# Mutating a nanobody against a Photorhabdus penicillin-binding protein

The target is a Photorhabdus penicillin-binding protein, possibly just one domain of it: MPPLRVTFIPYNSLEDVDDVINNYINENPDVWDEPENNFGIITIIYNGDLTEHELENEVEGILEASVVVEPI

The starting binder is a 123-residue nanobody (VHH): QVQLVETGGGLVQAGGSLRLSCAASGSISSLHLAGWFRQAPGKEREFVATIIVSVGITYYADSVKGRFTISRDNGKNMVYLQMHSLKPEDTAIYYCAANRARTSRGSRSSDYWGQGTQVTVSS

In silico complex, binder last:
């Protein structure tokens, strides 16, 4: 599967979502790269087998953030 | 690589408006993020606004929400910051910035910065 770029845009602030995101990705370290926190948002590369839509659905409900999933 | 040049800074009265422009030497359509940061004398550089270049979704610091608008024009390789309802505390050097995302595990993203343009808001 080609990698996906996942961008999390906090509804309020990065502090509201940072711990939740880190805990989530650490449960699946084989498929998630280290997050990059810059420009006020969080960007992570996903290397697993979920499709764009499946990944979007999985992460959408667990964060106080909008999510953009893009193929690279 | 990408070079960024800001224009549009200047002196403006409180309550006024100003539009900053950022010209990129390369195509911005290949970038992940574009944004604006600012630095006032004696303070750390702070985030102002970002735009996700591919989709146009924006994010703002709380201090500028509702007053500032970031936009981009991929065809012209431009990023803009429209500022309204300016306050003396908006006085700073404003920097255009861009991020090229990493493309694979093990690579690193790249940040590019302009030289900055001065915005001064008088009371």
């Amino acid at each position: 599967m080609p990698p996906l770029r996942v961008t999390f845009i906090p509804y309020n602030s990065l502090e509201d979502v940072d711990d939740v995101i880190n805990n989530y990705i650490n449960e699946n370290p084989d498929v998630w790269d280290e997050p990059e926190n810059n420009f006020g948002i969080i960007t992570i590369i996903y290397n697993g087998d979920l499709t764009e839509h499946e990944l979007e659905n999985e992460v959408e409900g667990i964060l106080e953030a909008s999510v953009v999933v893009e193929p690279i | 690589q990408v070079q960024l040049v800001e224009t549009g800074g200047g002196l403006v009265q409180a309550g006024g408006s100003l539009r900053l422009s950022c010209a990129a030497s390369g195509s911005i359509s290949s970038l992940h993020l574009a944004g604006w940061f600012r630095q006032a004398p004696g303070k750390e550089r702070e985030f102002v606004a970002t735009i996700i270049v591919s989709v146009g979704i924006t994010y703002y610091a709380d201090s500028v929400k509702g007053r500032f608008t970031i936009s981009r024009d991929n065809g012209k390789n431009m990023v803009y910051l429209q500022m309204h309802s300016l306050k003396p505390e908006d006085t700073a050097i404003y920097y255009c910035a861009a991020n090229r995302a990493r493309t694979s595990r093990g690579s690193r993203s790249s940040d590019y910065w302009g030289q900055g343009t001065q915005v001064t808001v008088s009371s």

The target's site spans strands bearing Arg5, Thr7, Ile9, Ile41, Thr43 and Val68, a loop bearing Phe39, and an acidic stretch including Asp33, Glu34 and Glu36. Numbering is sequential along each chain, not by an antibody scheme.

Nothing here has been made or tested; all structures and binding effects are computed. Each round mutates the current lead, initially the starting binder, and is compared with it.

## p.Ala97Phe

Does the p.Ala97Phe variant hold the target as well as before?

Result: No, it is predicted to hold far less well. Ala97 in CDR3 rests against target Phe39, whereas Phe97 finds no stable partner, and binder Leu33 loses target Phe39 and Ile41. The ring probably needs more room than is available.

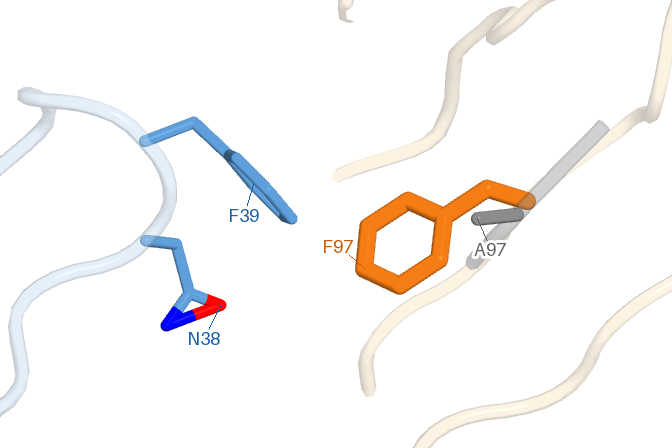
p.Ala97Phe near target Asn38 and Phe39, with the old side chain gray, the new one orange and target residues blue. Dashes in these pictures mark polar contacts in a single prediction; some don't hold up in repeat predictions, and the text doesn't count them.

## p.Tyr59Val + p.Arg102Leu

Does p.Tyr59Val + p.Arg102Leu favour or disfavour binding?

Result: The pair is predicted to disfavour it. Tyr59 in CDR2 covers target Ile9, Pro10, Gly40 and Ile41 and hydrogen-bonds to the Asn12 backbone; valine reaches only Ile9. In CDR3, Leu102 trades a bond to the target's Glu34 backbone for one to Arg5, and lies against Glu36, Thr43 and Ile45. Lost ring coverage may outweigh those gains, but neither mutation is isolated.

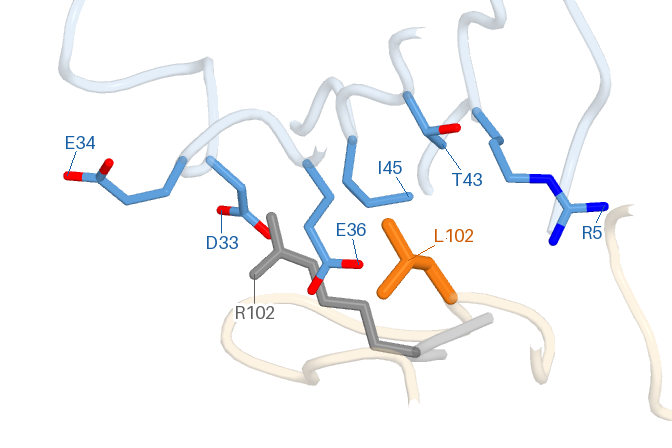
p.Arg102Leu with target Arg5, Glu34, Glu36, Thr43 and Ile45.

## p.Thr50Ser

Is the p.Thr50Ser variant worse at binding than the current lead?

Result: No, they are comparable in the prediction, and Thr50 stays. This CDR2 position touches target Phe39 either way, and serine adds a hydrogen bond to its backbone. Threonine's methyl group seems dispensable.

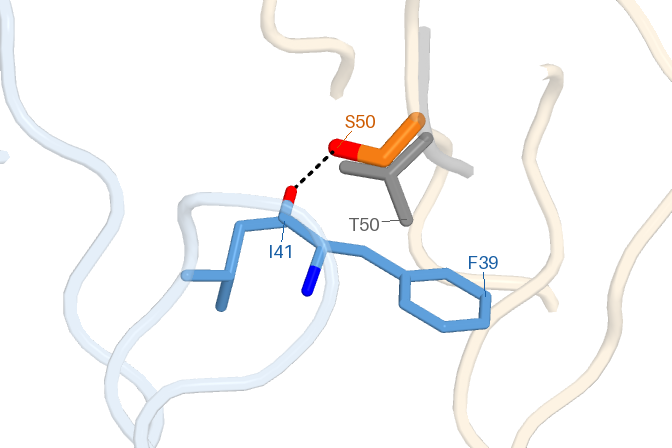
p.Thr50Ser beside target Phe39 and Ile41.

## p.Ile52Leu + p.Ile57Leu

Does p.Ile52Leu + p.Ile57Leu impair binding?

Result: No, predicted binding improves, and this becomes the current lead. In CDR2, position 52 keeps target Thr7 and exchanges Ile9 for Val68. Position 57, which grazed target Val68, now also brushes Ile9 and Ser66. Binder Tyr59 and Lys65 gain hydrogen bonds to the target backbone at Leu14 and Asn12, respectively. Leucine's different branching may suit these strands, though neither mutation can claim the credit alone.

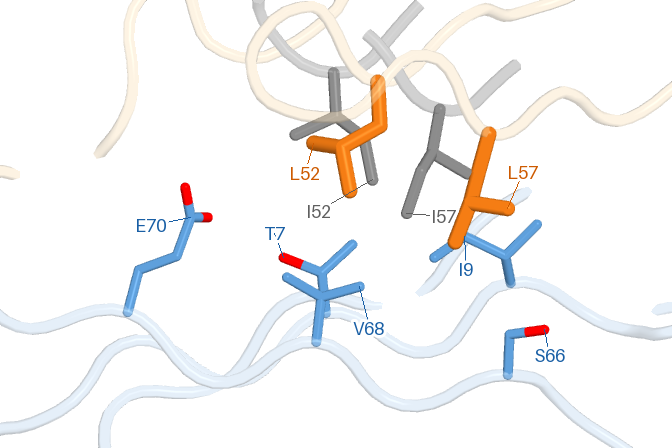
p.Ile52Leu + p.Ile57Leu with target Thr7, Ile9, Ser66 and Val68.

## p.Ala97Leu

Would p.Ala97Leu strengthen the binder's grip?

Result: No, the modelled grip weakens. Leucine touches target Phe39 just as alanine does, so the contacts offer no clear explanation. Together with the phenylalanine result, it suggests that this position prefers a small side chain.

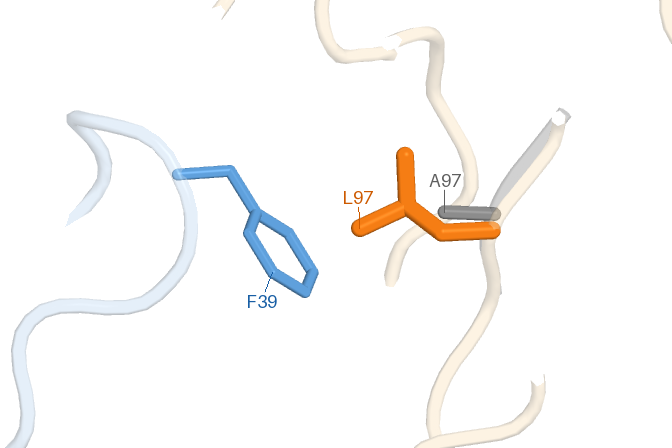
p.Ala97Leu beside target Phe39.

## p.Leu57Asn + p.Tyr59Glu

Does the p.Leu57Asn + p.Tyr59Glu variant still hold on as well?

Result: No, its predicted hold is much weaker. Asn57 settles against target Val68. Glu59 touches target Ile9 and hydrogen-bonds to Ser66, but gives up tyrosine's contacts with Pro10, Ser13, Leu14, Gly40 and Ile41. Polar replacements may suit this largely nonpolar patch poorly; their separate effects are unknown.

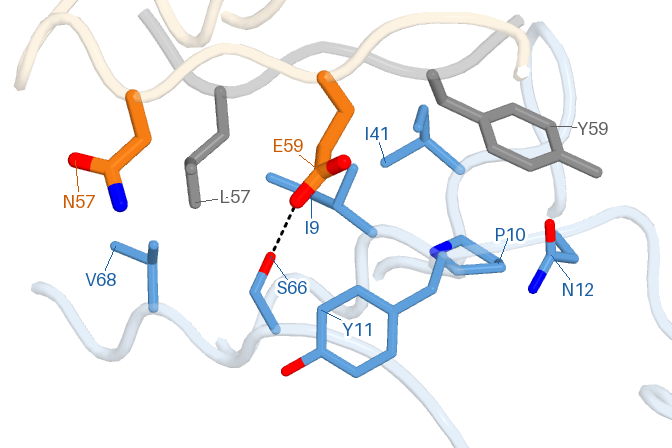
p.Leu57Asn + p.Tyr59Glu with target Ile9, Pro10, Ile41, Ser66 and Val68.

## p.Leu33Asn

Does p.Leu33Asn favour or disfavour binding?

Result: It disfavours binding in the model. Leu33 in CDR1 lies against target Asn38, Phe39 and Ile41. Asparagine keeps Phe39 and hydrogen-bonds to Asn38 but loses Ile41, and the binder docks differently. Leucine's nonpolar bulk may help seat it.

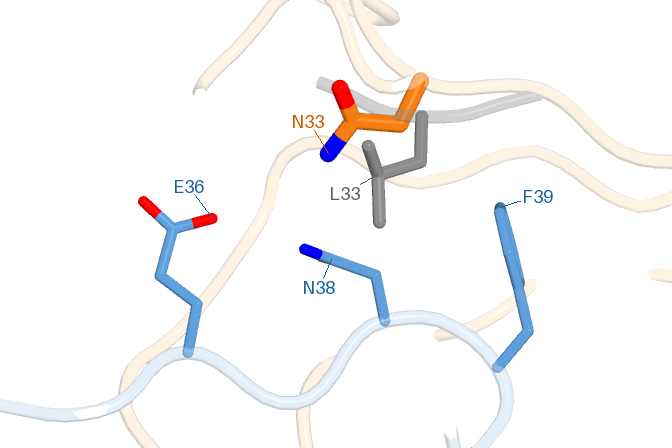
p.Leu33Asn near target Asn38 and Phe39, with the old binder laid onto the new pose.

## p.Leu33Glu + p.Arg102Lys

Does p.Leu33Glu + p.Arg102Lys bind worse than the current lead?

Result: Yes, it is predicted to be worse. Glu33 puts a charge against the target's nonpolar Phe39 and Ile41. Lys102 still touches target Glu36 but lacks arginine's salt bridge to it and its hydrogen bonds to the Glu34 backbone and Thr43. Either change could be costly.

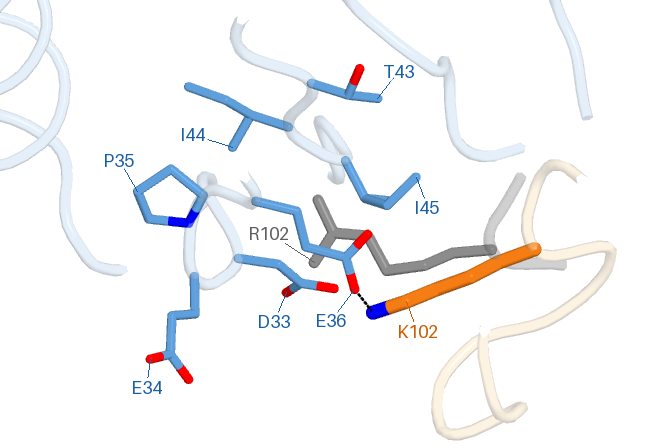
p.Arg102Lys with target Glu34, Glu36 and Thr43.

## p.Tyr59Arg + p.Ser109Gly

Does p.Tyr59Arg + p.Ser109Gly impair binding?

Result: Yes, computed binding is severely impaired. Arg59 reaches target Ile9 and the Asn12 backbone but abandons tyrosine's patch around Pro10 and Ile41. In CDR3, Gly109 keeps a backbone bond to target Glu36 but, without serine's hydroxyl, loses the side-chain bonds to Glu36 and Asn38. Both losses may contribute.

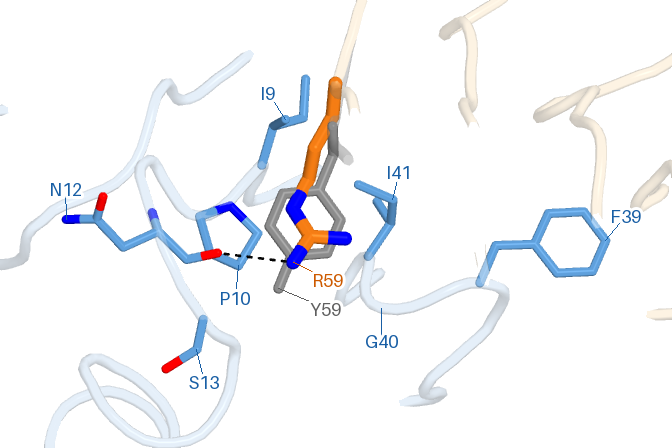
p.Tyr59Arg with target Ile9, Pro10, Asn12, Gly40 and Ile41.

## p.Ala101Glu

Would p.Ala101Glu tighten the grip?

Result: No, predicted binding stays roughly where it was, and Ala101 is kept. Both side chains at this CDR3 position touch target Arg5. Glutamate also comes near target Glu36, so repulsion may offset any attraction to the arginine.

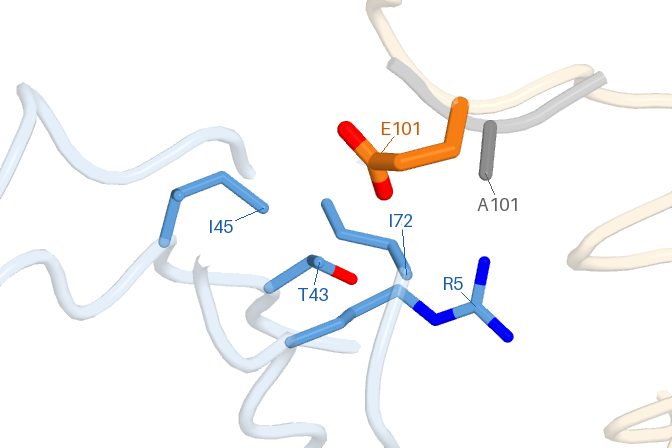
p.Ala101Glu with target Arg5, Thr43, Ile45 and Ile72.

## p.Arg108Glu

Does the p.Arg108Glu variant hold the target as well as before?

Result: Yes, and it is predicted to hold even better, becoming the current lead. Arg108 in CDR3 only skims target Glu36, and glutamate has no lasting target contact. Elsewhere, binder Phe47 regains target Gly40 and binder Asp111 bonds to target Asn38, while some other contacts lapse. The benefit looks indirect, and the contacts do not establish its cause.

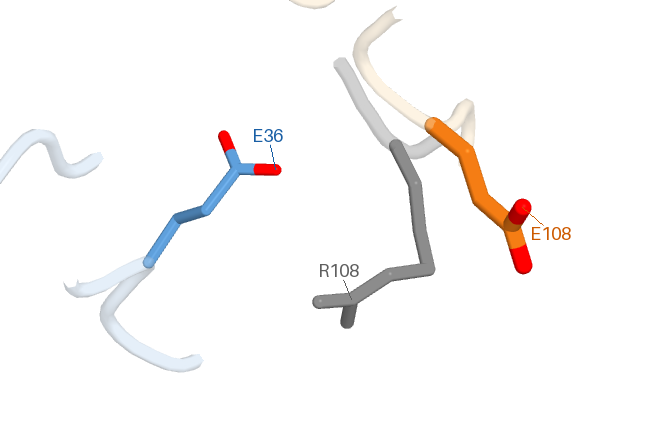
p.Arg108Glu near target Glu36.

## p.Leu57Lys + p.Ala97His

Does p.Leu57Lys + p.Ala97His favour or disfavour binding?

Result: The prediction is that it disfavours binding. Lys57 extends leucine's contact with target Ile9 to Ser66 and Val68. His97 loses target Phe39, as do binder Leu33 and Thr50. That fits crowding at position 97, although lysine may share the blame.

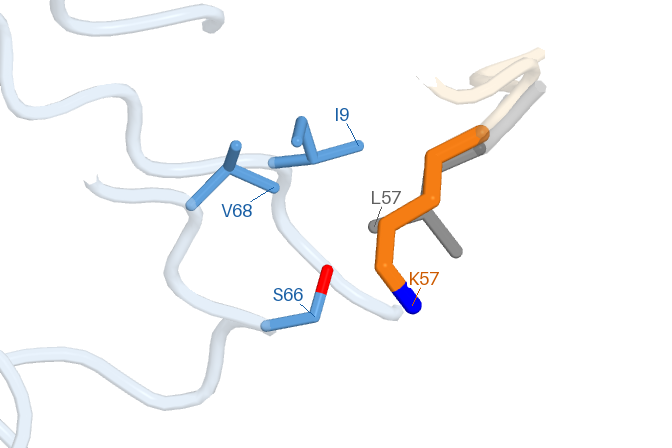
p.Leu57Lys with target Ile9, Ser66 and Val68.

## p.Gly35Trp

Is the p.Gly35Trp variant a worse binder than the current lead?

Result: Yes, it is expected to be worse. Gly35 in CDR1 lightly touches target Phe39. Tryptophan meets target Asn38 instead, and binder Leu33 parts from Phe39. The bulky ring may take up space that the target's loop needs.

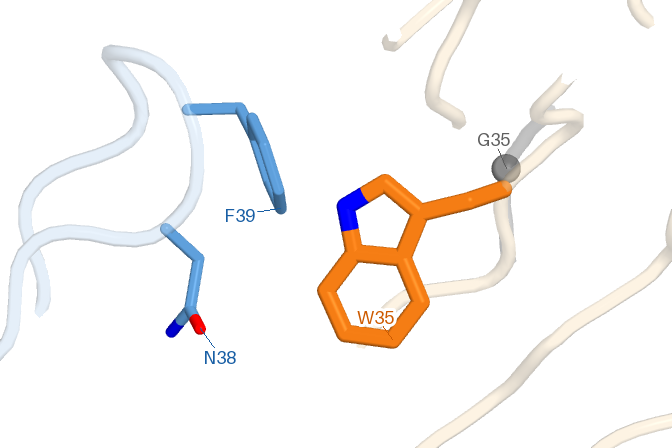
p.Gly35Trp beside target Asn38 and Phe39.

## p.Leu33Lys

Does p.Leu33Lys impair binding?

Result: Yes, predicted binding is badly impaired. Lysine retains leucine's contacts with target Phe39 and Ile41 and adds hydrogen bonds to Asn38 and Thr43, but neighbouring binder His32 loses its packing on target Thr7 and its bond to Thr43. The new bonds may not repay the cost of burying a charge.

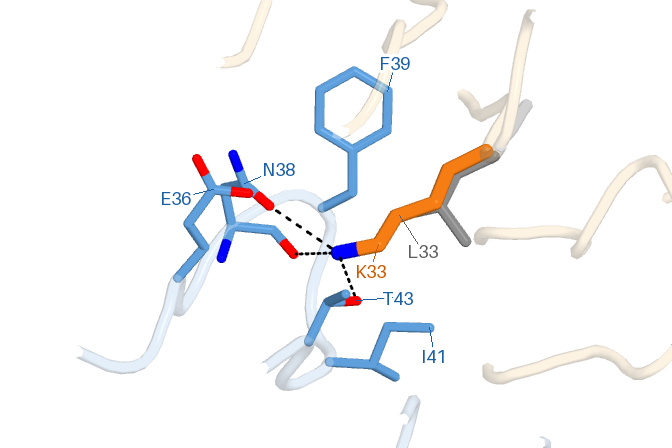
p.Leu33Lys with target Asn38, Phe39, Ile41 and Thr43.

## p.Ser54Leu + p.Val55Phe

Would p.Ser54Leu + p.Val55Phe strengthen the grip?

Result: No, the computed grip weakens. In CDR2, Leu54 forfeits serine's hydrogen bond to target Glu70 and finds no replacement. Phe55 lies against target Val68 and Glu70, where valine only brushed Val68. Exchanging a polar partner for nonpolar bulk beside a carboxylate may be a poor trade, though the mutations are not tried separately.

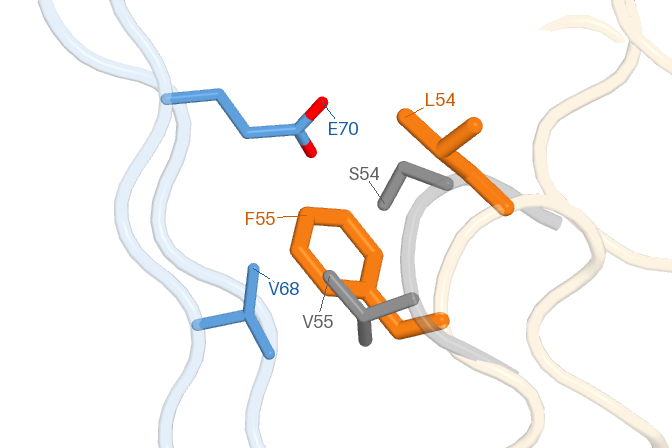
p.Ser54Leu + p.Val55Phe beside target Val68 and Glu70.

## p.Tyr59Pro

Does the p.Tyr59Pro variant still hold on as well?

Result: No, it holds far less well in the model. Proline touches only target Ile9, surrendering Pro10, Ser13, Gly40, Ile41 and the bond to the Leu14 backbone. Binder Phe47 also loses target Phe39 and Gly40. This lone mutation supports a need for tyrosine's ring and hydroxyl, although proline may also distort the binder's backbone.

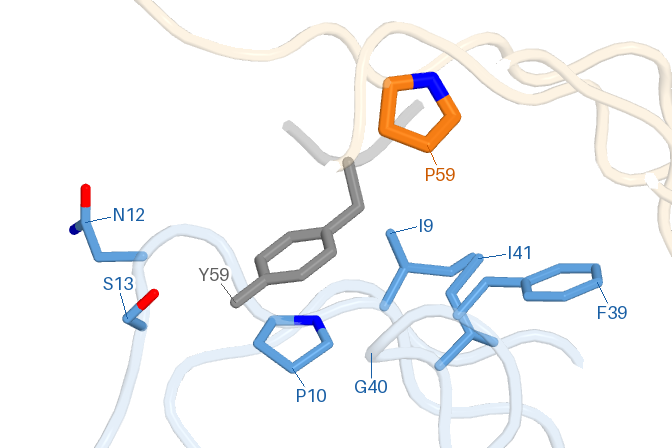
p.Tyr59Pro with target Ile9, Pro10, Ser13, Gly40 and Ile41.

## p.Leu33Ala

Does p.Leu33Ala favour or disfavour binding?

Result: It is predicted to disfavour binding strongly. Alanine keeps target Phe39 but falls short of Ile41, which binder Tyr59 also loses. With the polar and charged variants, this suggests that position 33 needs both size and nonpolar character.

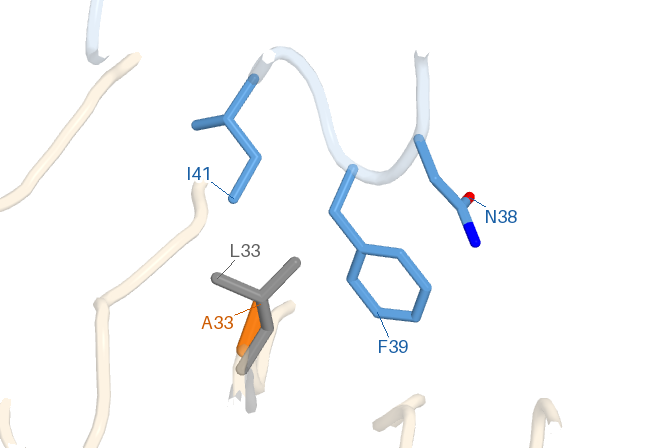
p.Leu33Ala with target Asn38, Phe39 and Ile41.

## p.Asp111Gln

Is the p.Asp111Gln variant worse at binding than the current lead?

Result: Yes, modelled binding is worse. Glutamine preserves this CDR3 position's hydrogen bond to target Asn38 and adds contact with Phe39, so local contacts do not explain the decline. Farther away, binder His32 loses its bond to target Thr43 and binder Phe47 leaves target Gly40, perhaps reflecting a shifted fit.

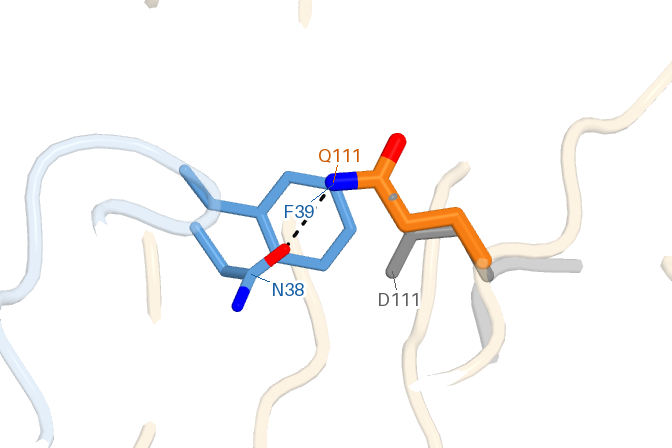
p.Asp111Gln beside target Asn38 and Phe39.

## p.Arg105Ser

Does p.Arg105Ser impair binding?

Result: No, it improves predicted binding and becomes the current lead. Arg105 in CDR3 forms a salt bridge with target Asp33, bonds to the Asp30 backbone and touches Asn47. Serine simply hydrogen-bonds to Asp33, while binder Ser109 regains its backbone bond to target Glu36. A shorter side chain may let the loop settle better.

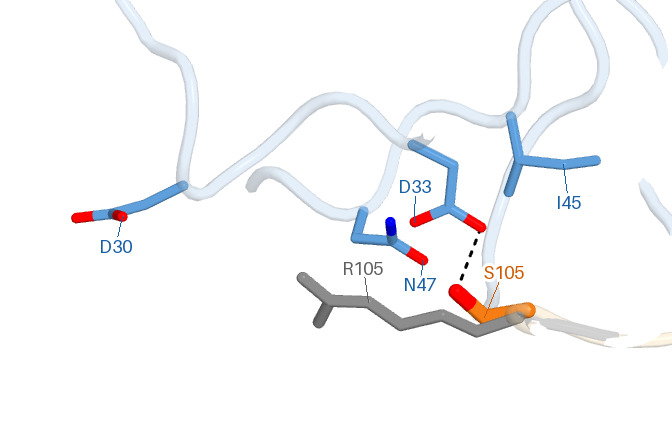
p.Arg105Ser with target Asp30, Asp33 and Asn47.

## The final design

The best design carries p.Ile52Leu + p.Ile57Leu + p.Arg105Ser + p.Arg108Glu. It is predicted to bind far better than the starting nanobody, with a confidently modelled interface.

Final sequence: QVQLVETGGGLVQAGGSLRLSCAASGSISSLHLAGWFRQAPGKEREFVATILVSVGLTYYADSVKGRFTISRDNGKNMVYLQMHSLKPEDTAIYYCAANRARTSSGSESSDYWGQGTQVTVSS

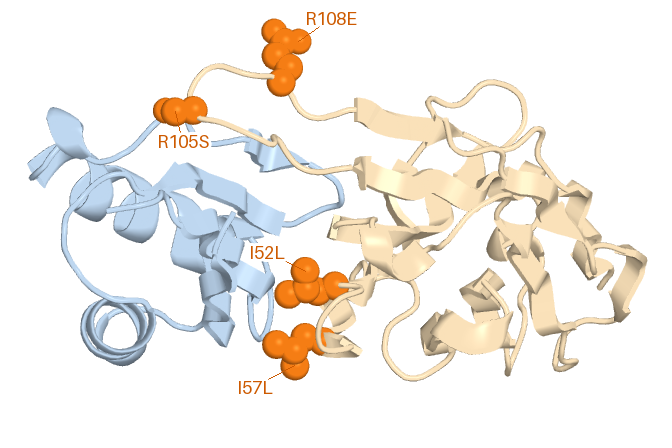
The whole final complex, with the target pale blue, the binder pale orange and side chains that differ from the start as orange spheres.

## What does this target want from a binder?

The predictions favour a close, mostly nonpolar fit around target Phe39, supplied by binder Leu33, Phe37, Phe47, Thr50, Ala97 and Asn99. Position 33 does best as leucine, which also reaches target Ile41. Positions 35 and 97 do best small, while 50 accepts threonine or serine.

They also favour binder Tyr59, spanning target Pro10, Gly40 and Ile41 while bonding to the backbone, and leucines at 52 and 57 as a pair. Binder His32 covers target Thr7 and Thr43, and Ser54 offers target Glu70 a hydroxyl.

In CDR3, the favoured design pairs binder Arg102 and Ser109 with target Glu36 and keeps Asp111. The acidic stretch does not reward every positive charge: serine at 105 and glutamate at 108 are both predicted to outperform arginine.

The predictions argue against crowding target Phe39, shrinking or charging binder position 33, and replacing binder Tyr59. Added contacts are an unreliable guide when they come with losses elsewhere in the interface.